# Editing a minibinder against a bacterial cytoskeletal protein

The target is a bacterial polymer-forming cytoskeletal protein.

Target sequence: MSEGNPKGNLFVGAGVTANGTMTAPGLIVIDGAVDGVLNASAIDITRNGIVKGETTATNIRVAGQLMNTSTAHQSLLIEATGEVTGDITYGDLEIQKGGNISGTIISTPPKR

Starting binder sequence: SDFRFEKGDSVLYLRIRDDRLRLRNNGSTLSVTHADDEIFVTLDGERYRIRLVDGEWEAEVLP

This is the structural model for those sequences.
Amino acid sequence: MSEGNPKGNLFVGAGVTANGTMTAPGLIVIDGAVDGVLNASAIDITRNGIVKGETTATNIRVAGQLMNTSTAHQSLLIEATGEVTGDITYGDLEIQKGGNISGTIISTPPKR
Amino acid sequence: SDFRFEKGDSVLYLRIRDDRLRLRNNGSTLSVTHADDEIFVTLDGERYRIRLVDGEWEAEVLP
Repeated sequence: MSEGNPKGNLFVGAGVTANGTMTAPGLIVIDGAVDGVLNASAIDITRNGIVKGETTATNIRVAGQLMNTSTAHQSLLIEATGEVTGDITYGDLEIQKGGNISGTIISTPPKR
Repeated sequence: SDFRFEKGDSVLYLRIRDDRLRLRNNGSTLSVTHADDEIFVTLDGERYRIRLVDGEWEAEVLP
């Protein structure tokens, strides 16, 4: 009987609404709606994704909506359809044509 | 193109490369919208527009 390797990933699909604390050592992909706490190495909020609450990762990519409190220890990338609002802390911030960020925002040096 | 915006103690550095914006700031109420050939910035209530004019990005203060 073979054991599968845990991927350490989480996917919240379109039409799903999730509340609570979600932690993954790898990638969290949000294509649905989340209200709560997200912690991961990377978080990808797709065009359909809507996240509010507390989001923390090393790298965050946003094509949907990210609200309330966000921390990207290294990179925050806001894609063409992305909107990031609220209290935001980032290491590096990149905004593609079409992206938007608004709120109380601070950069800090990326961690080594 | 590199830009530096200031209001009081708030500072925003904004770098434009290949229609991508890279930013660094020191904690402020900030809004950045990147649309078409324009970038709108609000830094602690002070409003700016950055436009692509004849191949060059130029910044101006809005009233």

Every structure and every effect on binding described here comes from computation, not experiment.

## Variant 1

With the binder edits Arg20 to Glu, Arg22 to His and Leu30 to Val, is predicted binding stronger or weaker?

Result: Much weaker, so the starting binder remains the working design. Arg20 and Arg22 originally lie against target Glu94, with Arg20 forming a salt bridge, while Leu30 touches target Ile105. The variant cannot be placed reliably, but Glu20 plausibly turns attraction into repulsion.

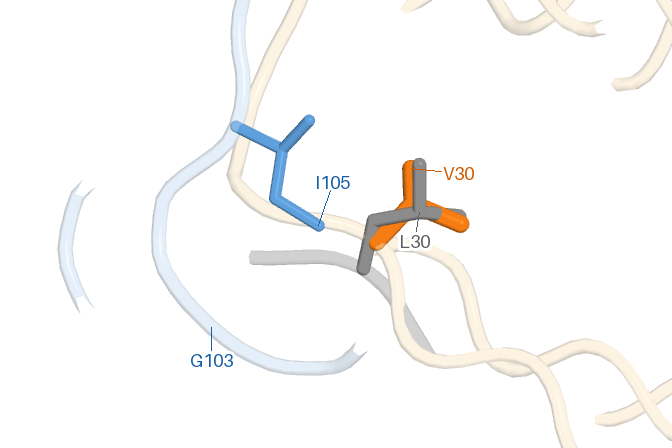
Leu30 to Val, overlaid on the earlier pose near target Gly103 and Ile105, with the old side chain gray, the new orange and target residues blue. Throughout, dashed lines are the polar contacts of just the one model drawn; only those that persist from model to model count as bonds in the text.

## Variant 2

What is the verdict on Leu23 to Val with His34 to Glu?

Result: Highly detrimental to predicted binding. In the working design, Leu23 nestles against target Leu93 and Ile95, and His34 against target Gln96 and Lys97. Shorter valine may lose hydrophobic contact, although the variant's position is too uncertain to tell.

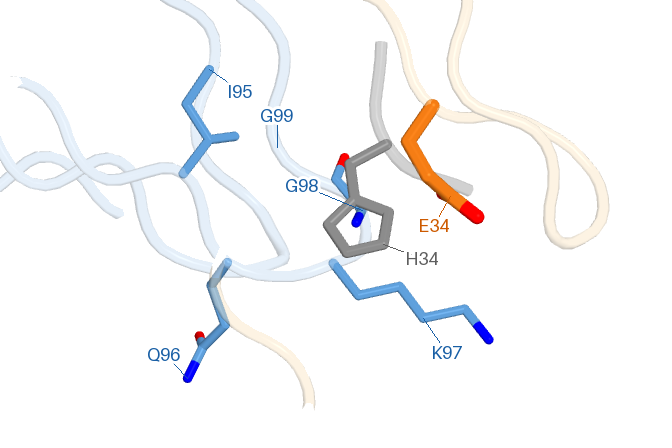
His34 to Glu, beside target Ile95 through Gly99.

## Variant 3

Could Arg20 to Gly and Asn25 to Phe give the binder a tighter hold?

Result: No, a far looser hold is predicted. No dependable bound structure emerges. Glycine cannot keep the salt bridge to target Glu94, and phenylalanine lacks the amide that hydrogen-bonds to target Tyr90 and Ile105, so either edit could be responsible.

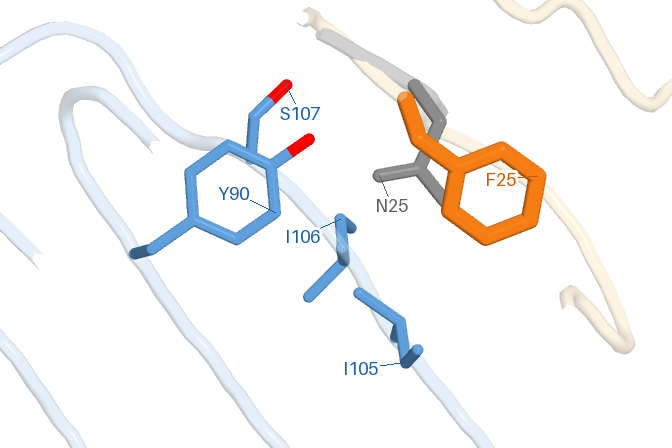
Asn25 to Phe, overlaid on the earlier pose near target Tyr90, Ile105 and Ser107.

## Variant 4

How does the Thr29 to Gln variant bind compared with the working design?

Result: It is predicted to bind more tightly, and becomes the working design. Threonine only grazes target Gly103 and Thr104, whereas glutamine hydrogen-bonds to both Thr104 and the Gly103 backbone. Its longer polar reach probably explains the gain, despite lost packing between binder Arg22 and target Glu94.

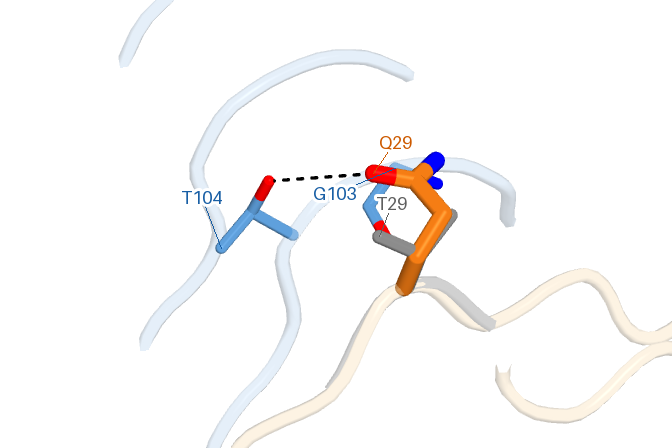
Thr29 to Gln, beside target Gly103 and Thr104.

## Variant 5

With Asp19 to Pro, Leu21 to Ile and Asp36 to Glu, is binding tightened or loosened?

Result: Tightened, by the prediction, and all three edits carry forward. Where Asp19 hardly reaches the target, Pro19 rests against target Gln96 and Lys97 and forms a backbone hydrogen bond with the latter. Binder Asp18 gains a salt bridge to that lysine, and Arg20 gains contact with target Leu77 and Ile95. Contacts at binder positions 21 and 36 are unchanged. Proline may steady the loop, but its effect is not isolated.

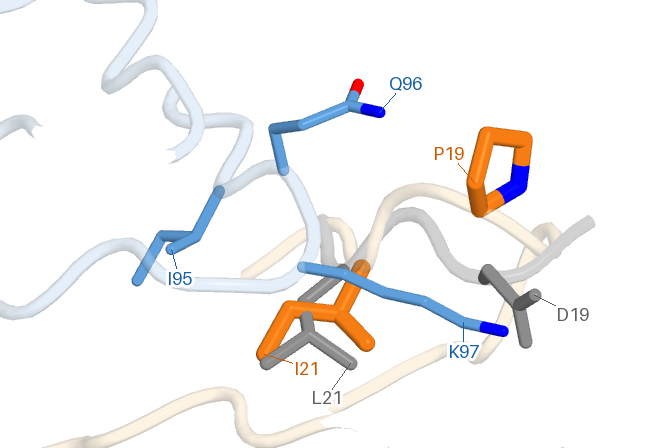
Asp19 to Pro and Leu21 to Ile, beside target Ile95, Gln96 and Lys97.

## Variant 6

What do Arg22 to Leu, Arg24 to Met and Glu36 to Asp do to the binder's affinity?

Result: They lower predicted affinity sharply. Leucine cannot reproduce Arg22's salt bridge to target Glu94 in the working design, where Arg24 and Glu36 make only glancing contact. Removing positive charge near an acidic strand may hurt, though the new contacts cannot be established.

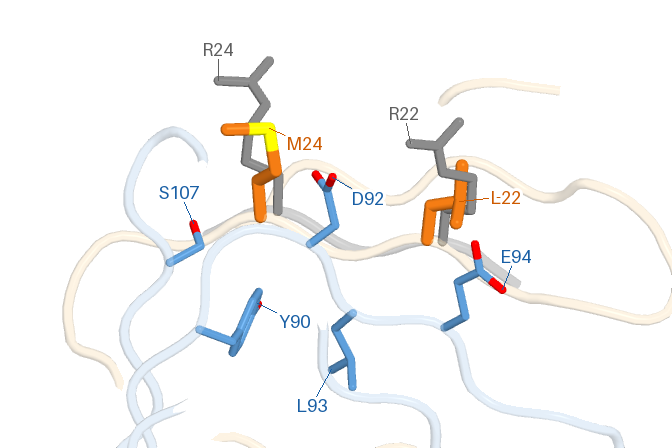
Arg24 to Met and Arg22 to Leu, near target Tyr90, Asp92, Glu94 and Ser107.

## Variant 7

Which word fits binding after Asp18 to Glu, Ser28 to Ala and Leu30 to Arg: stronger or weaker?

Result: Weaker, by a wide predicted margin. The variant has no trustworthy placement. Charged arginine may be a poor substitute for leucine beside hydrophobic target Ile105, and lengthening binder Asp18 could disturb its salt bridge to target Lys97.

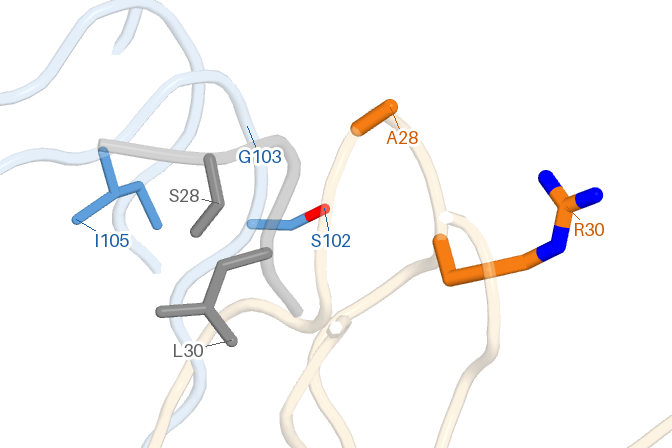
Leu30 to Arg and Ser28 to Ala, overlaid on the earlier pose near target Ser102, Gly103 and Ile105.

## Variant 8

What is the verdict on Gln29 to Leu?

Result: Strongly detrimental to computed binding. Leucine still touches target Gly103, but the hydrogen bonds to that residue and Thr104 vanish. Binder Arg20 also loses contact with target Ile95. This lone edit suggests that glutamine's amide matters more than its bulk.

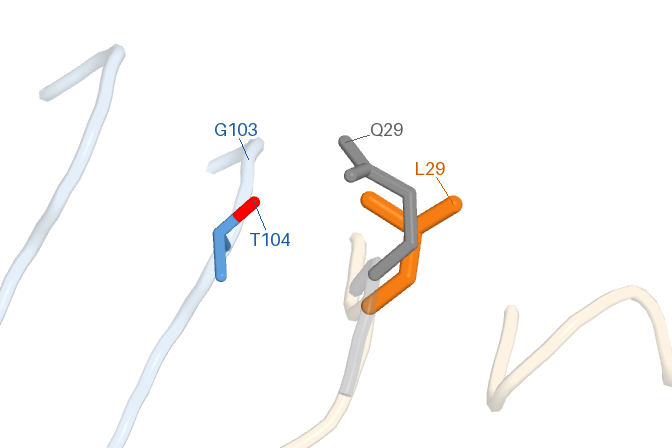
Gln29 to Leu, beside target Gly103 and Thr104.

## Variant 9

Could Thr33 to His and His34 to Thr tighten the binder's hold?

Result: No, the modelled hold is much looser. His33 leans against target Asn100 without threonine's hydrogen bond. Thr34 bonds to target Gly98, Gly99 and Asn100 but gives up histidine's contacts with target Ile95 through Lys97. Binder Pro19 and Arg20 also lose some packing. This variant alone cannot separate the two edits.

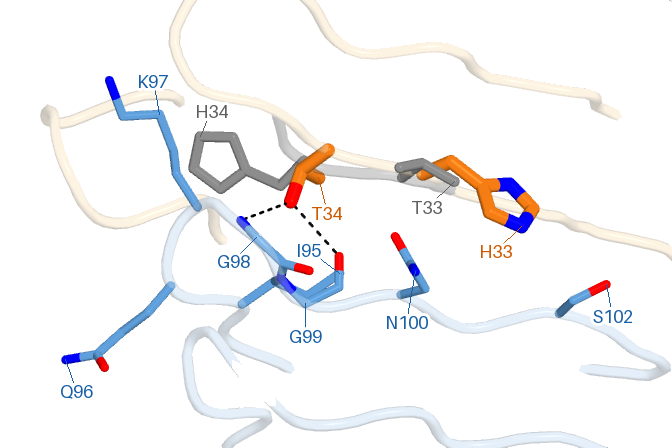
His34 to Thr and Thr33 to His, near target Ile95 through Asn100.

## Variant 10

With Ile21 to Val, Arg22 to Lys and Val32 to Ile, how does binding compare with the working design?

Result: It is expected to be far weaker. Val21 keeps its backbone bond to target Ile95 but loses the packing, and Lys22 touches target Glu94 without a salt bridge. Ile32 preserves valine's contacts, while binder Arg20 loses those with target Leu77, Ile95 and Gln96. Even conservative edits apparently can upset the fit.

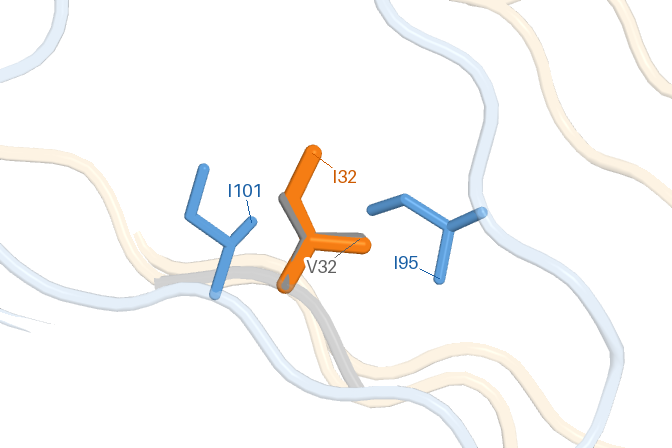
Val32 to Ile, beside target Ile95 and Ile101.

## Variant 11

Do Gln29 to Glu and Leu30 to Met tighten or loosen binding?

Result: They loosen it greatly in the prediction. The bound arrangement is uncertain. Glutamate cannot donate hydrogen bonds as glutamine can beside target Gly103 and Thr104, and flexible methionine may fit target Ile105 less well than leucine.

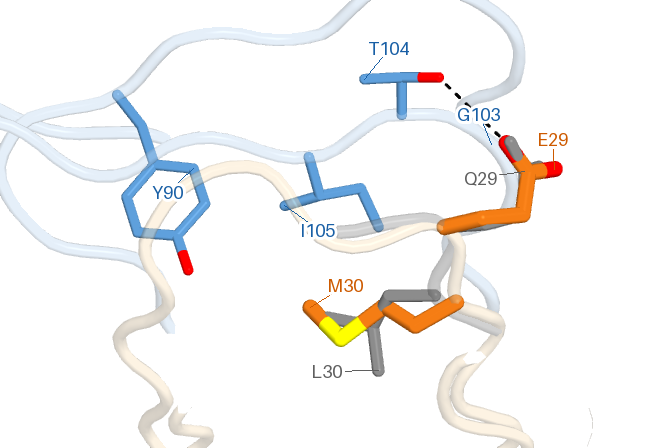
Leu30 to Met and Gln29 to Glu, near target Tyr90 and Gly103 through Ile105.

## Variant 12

What do His34 to Thr and Ala35 to Gln do to affinity?

Result: They raise predicted affinity, and both join the working design. Thr34 trades histidine's contacts for hydrogen bonds to target Asn100 and the backbone of Gly98 and Gly99. Gln35, like alanine, only brushes target Lys97, to which binder Glu36 gains a backbone hydrogen bond. Variant 9 shares Thr34 and the same packing losses at binder Pro19 and Arg20, so the difference probably lies in keeping Thr33, now nestled against target Asn100, or in adding Gln35.

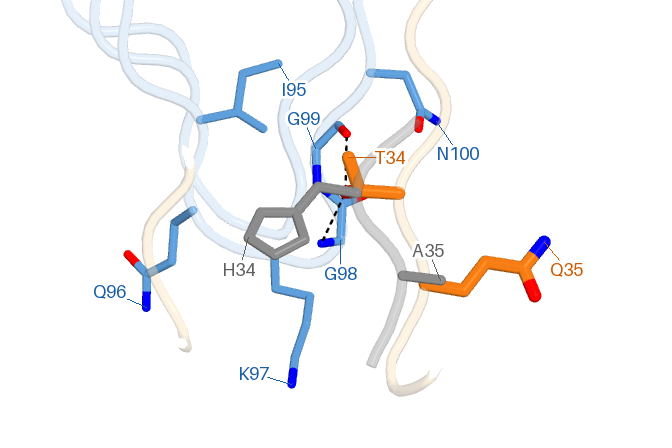
His34 to Thr and Ala35 to Gln, near target Ile95 through Asn100.

## Variant 13

Is binding stronger or weaker with Ser31 to Leu?

Result: Much weaker, as modelled. Both side chains sit against target Ser102, so the contacts do not explain the drop.

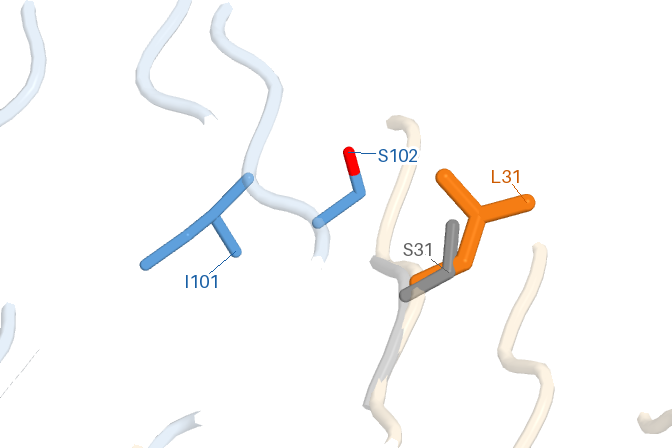
Ser31 to Leu, beside target Ile101 and Ser102.

## Variant 14

What is the verdict on Asn25 to Tyr?

Result: Very detrimental to predicted binding. Tyrosine keeps the backbone bond to target Ser107 but loses asparagine's hydrogen bonds to target Tyr90 and Ile105. New contacts from binder Ile21 and Trp57 do not compensate. The site seems to suit a compact amide better than a large ring.

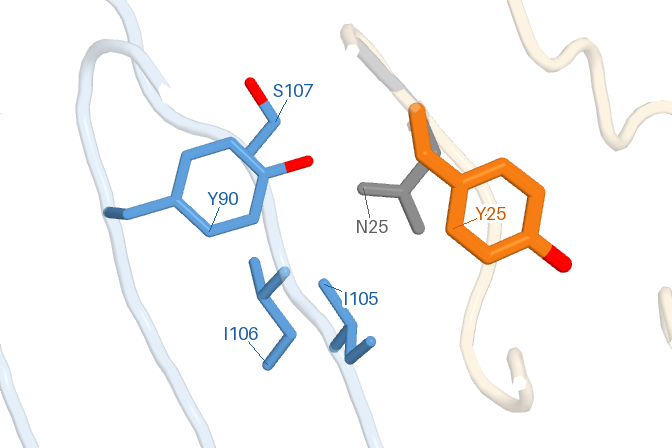
Asn25 to Tyr, near target Tyr90, Ile105 and Ser107.

## Variant 15

Could Arg24 to Glu, Asn25 to Val and Ser31 to His give a tighter hold?

Result: No, the computed hold is far looser. Glu24 loses arginine's bond to the target Gly91 backbone and brings negative charge near target Asp92. Val25 still touches target Ile105 but lacks asparagine's bonds to it and Tyr90. These costs probably outweigh His31's new hydrogen bond to target Ser102.

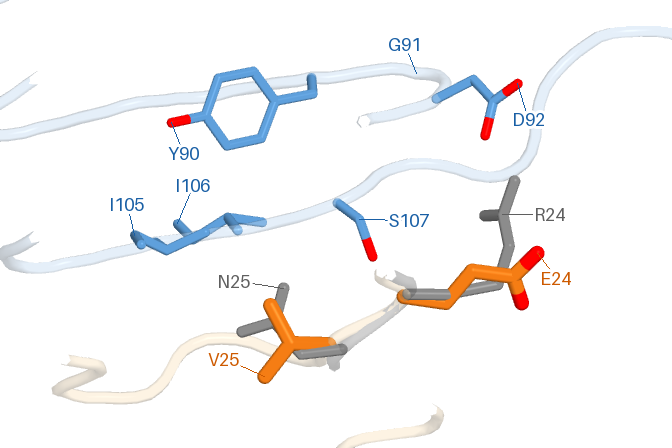
Asn25 to Val and Arg24 to Glu, near target Tyr90, Gly91, Asp92 and Ile105.

## Variant 16

With Asp18 to Ser, Arg20 to Ala and Leu23 to Ile, how does the variant compare with the working design?

Result: It is predicted to bind much more weakly, and is set aside. Ser18 and Ala20 forfeit the salt bridges to target Lys97 and Glu94, respectively. Ile23 still meets target Leu93 but no longer Ile95. Lost charge pairing and lost packing may both contribute.

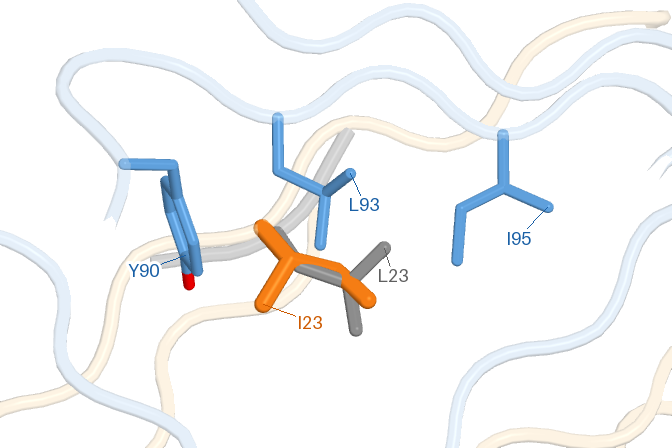
Leu23 to Ile, near target Tyr90, Leu93 and Ile95.

## Which design comes out best?

Variant 12 does, with far better predicted binding than the start. It carries Asp19 to Pro, Leu21 to Ile, Thr29 to Gln, His34 to Thr, Ala35 to Gln and Asp36 to Glu.

Final binder sequence: SDFRFEKGDSVLYLRIRDPRIRLRNNGSQLSVTTQEDEIFVTLDGERYRIRLVDGEWEAEVLP

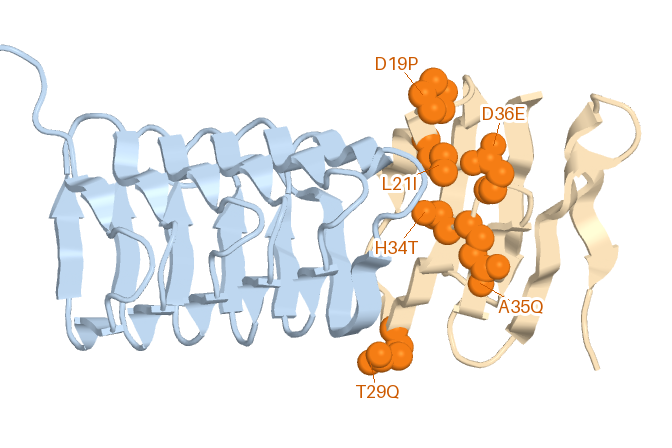
The final complex, with the target pale blue, the binder pale orange and side chains that differ from the start as orange spheres.

## What does this target want from a binder?

The predictions favor two binder strands that pair, backbone to backbone, with the target stretch from Tyr90 to Ser107. Single edits give the clearest guidance on side chains. They favor a compact amide at binder position 25 for target Tyr90 and Ile105, a longer amide at 29 for target Gly103 and Thr104, and serine over leucine at 31.

Other preferences rest on combined edits and are less certain. Hydrophobic binder Leu23, Leu30 and Val32 cover target Leu93, Ile95, Ile101 and Ile105. Binder arginines at 20, 22 and 24 line the target strand bearing Asp92 and Glu94, while binder Asp18 and Glu36 pair with target Lys97. Binder Pro19, Thr33 and Thr34 fit around the target's Lys97 to Asn100 segment.

The predictions argue against an aromatic ring at binder position 25 and leucine at 29 or 31. More tentatively, they disfavor acidic side chains facing the target's acidic strand, and shortening, reshaping or charging the binder's leucines at 23 and 30.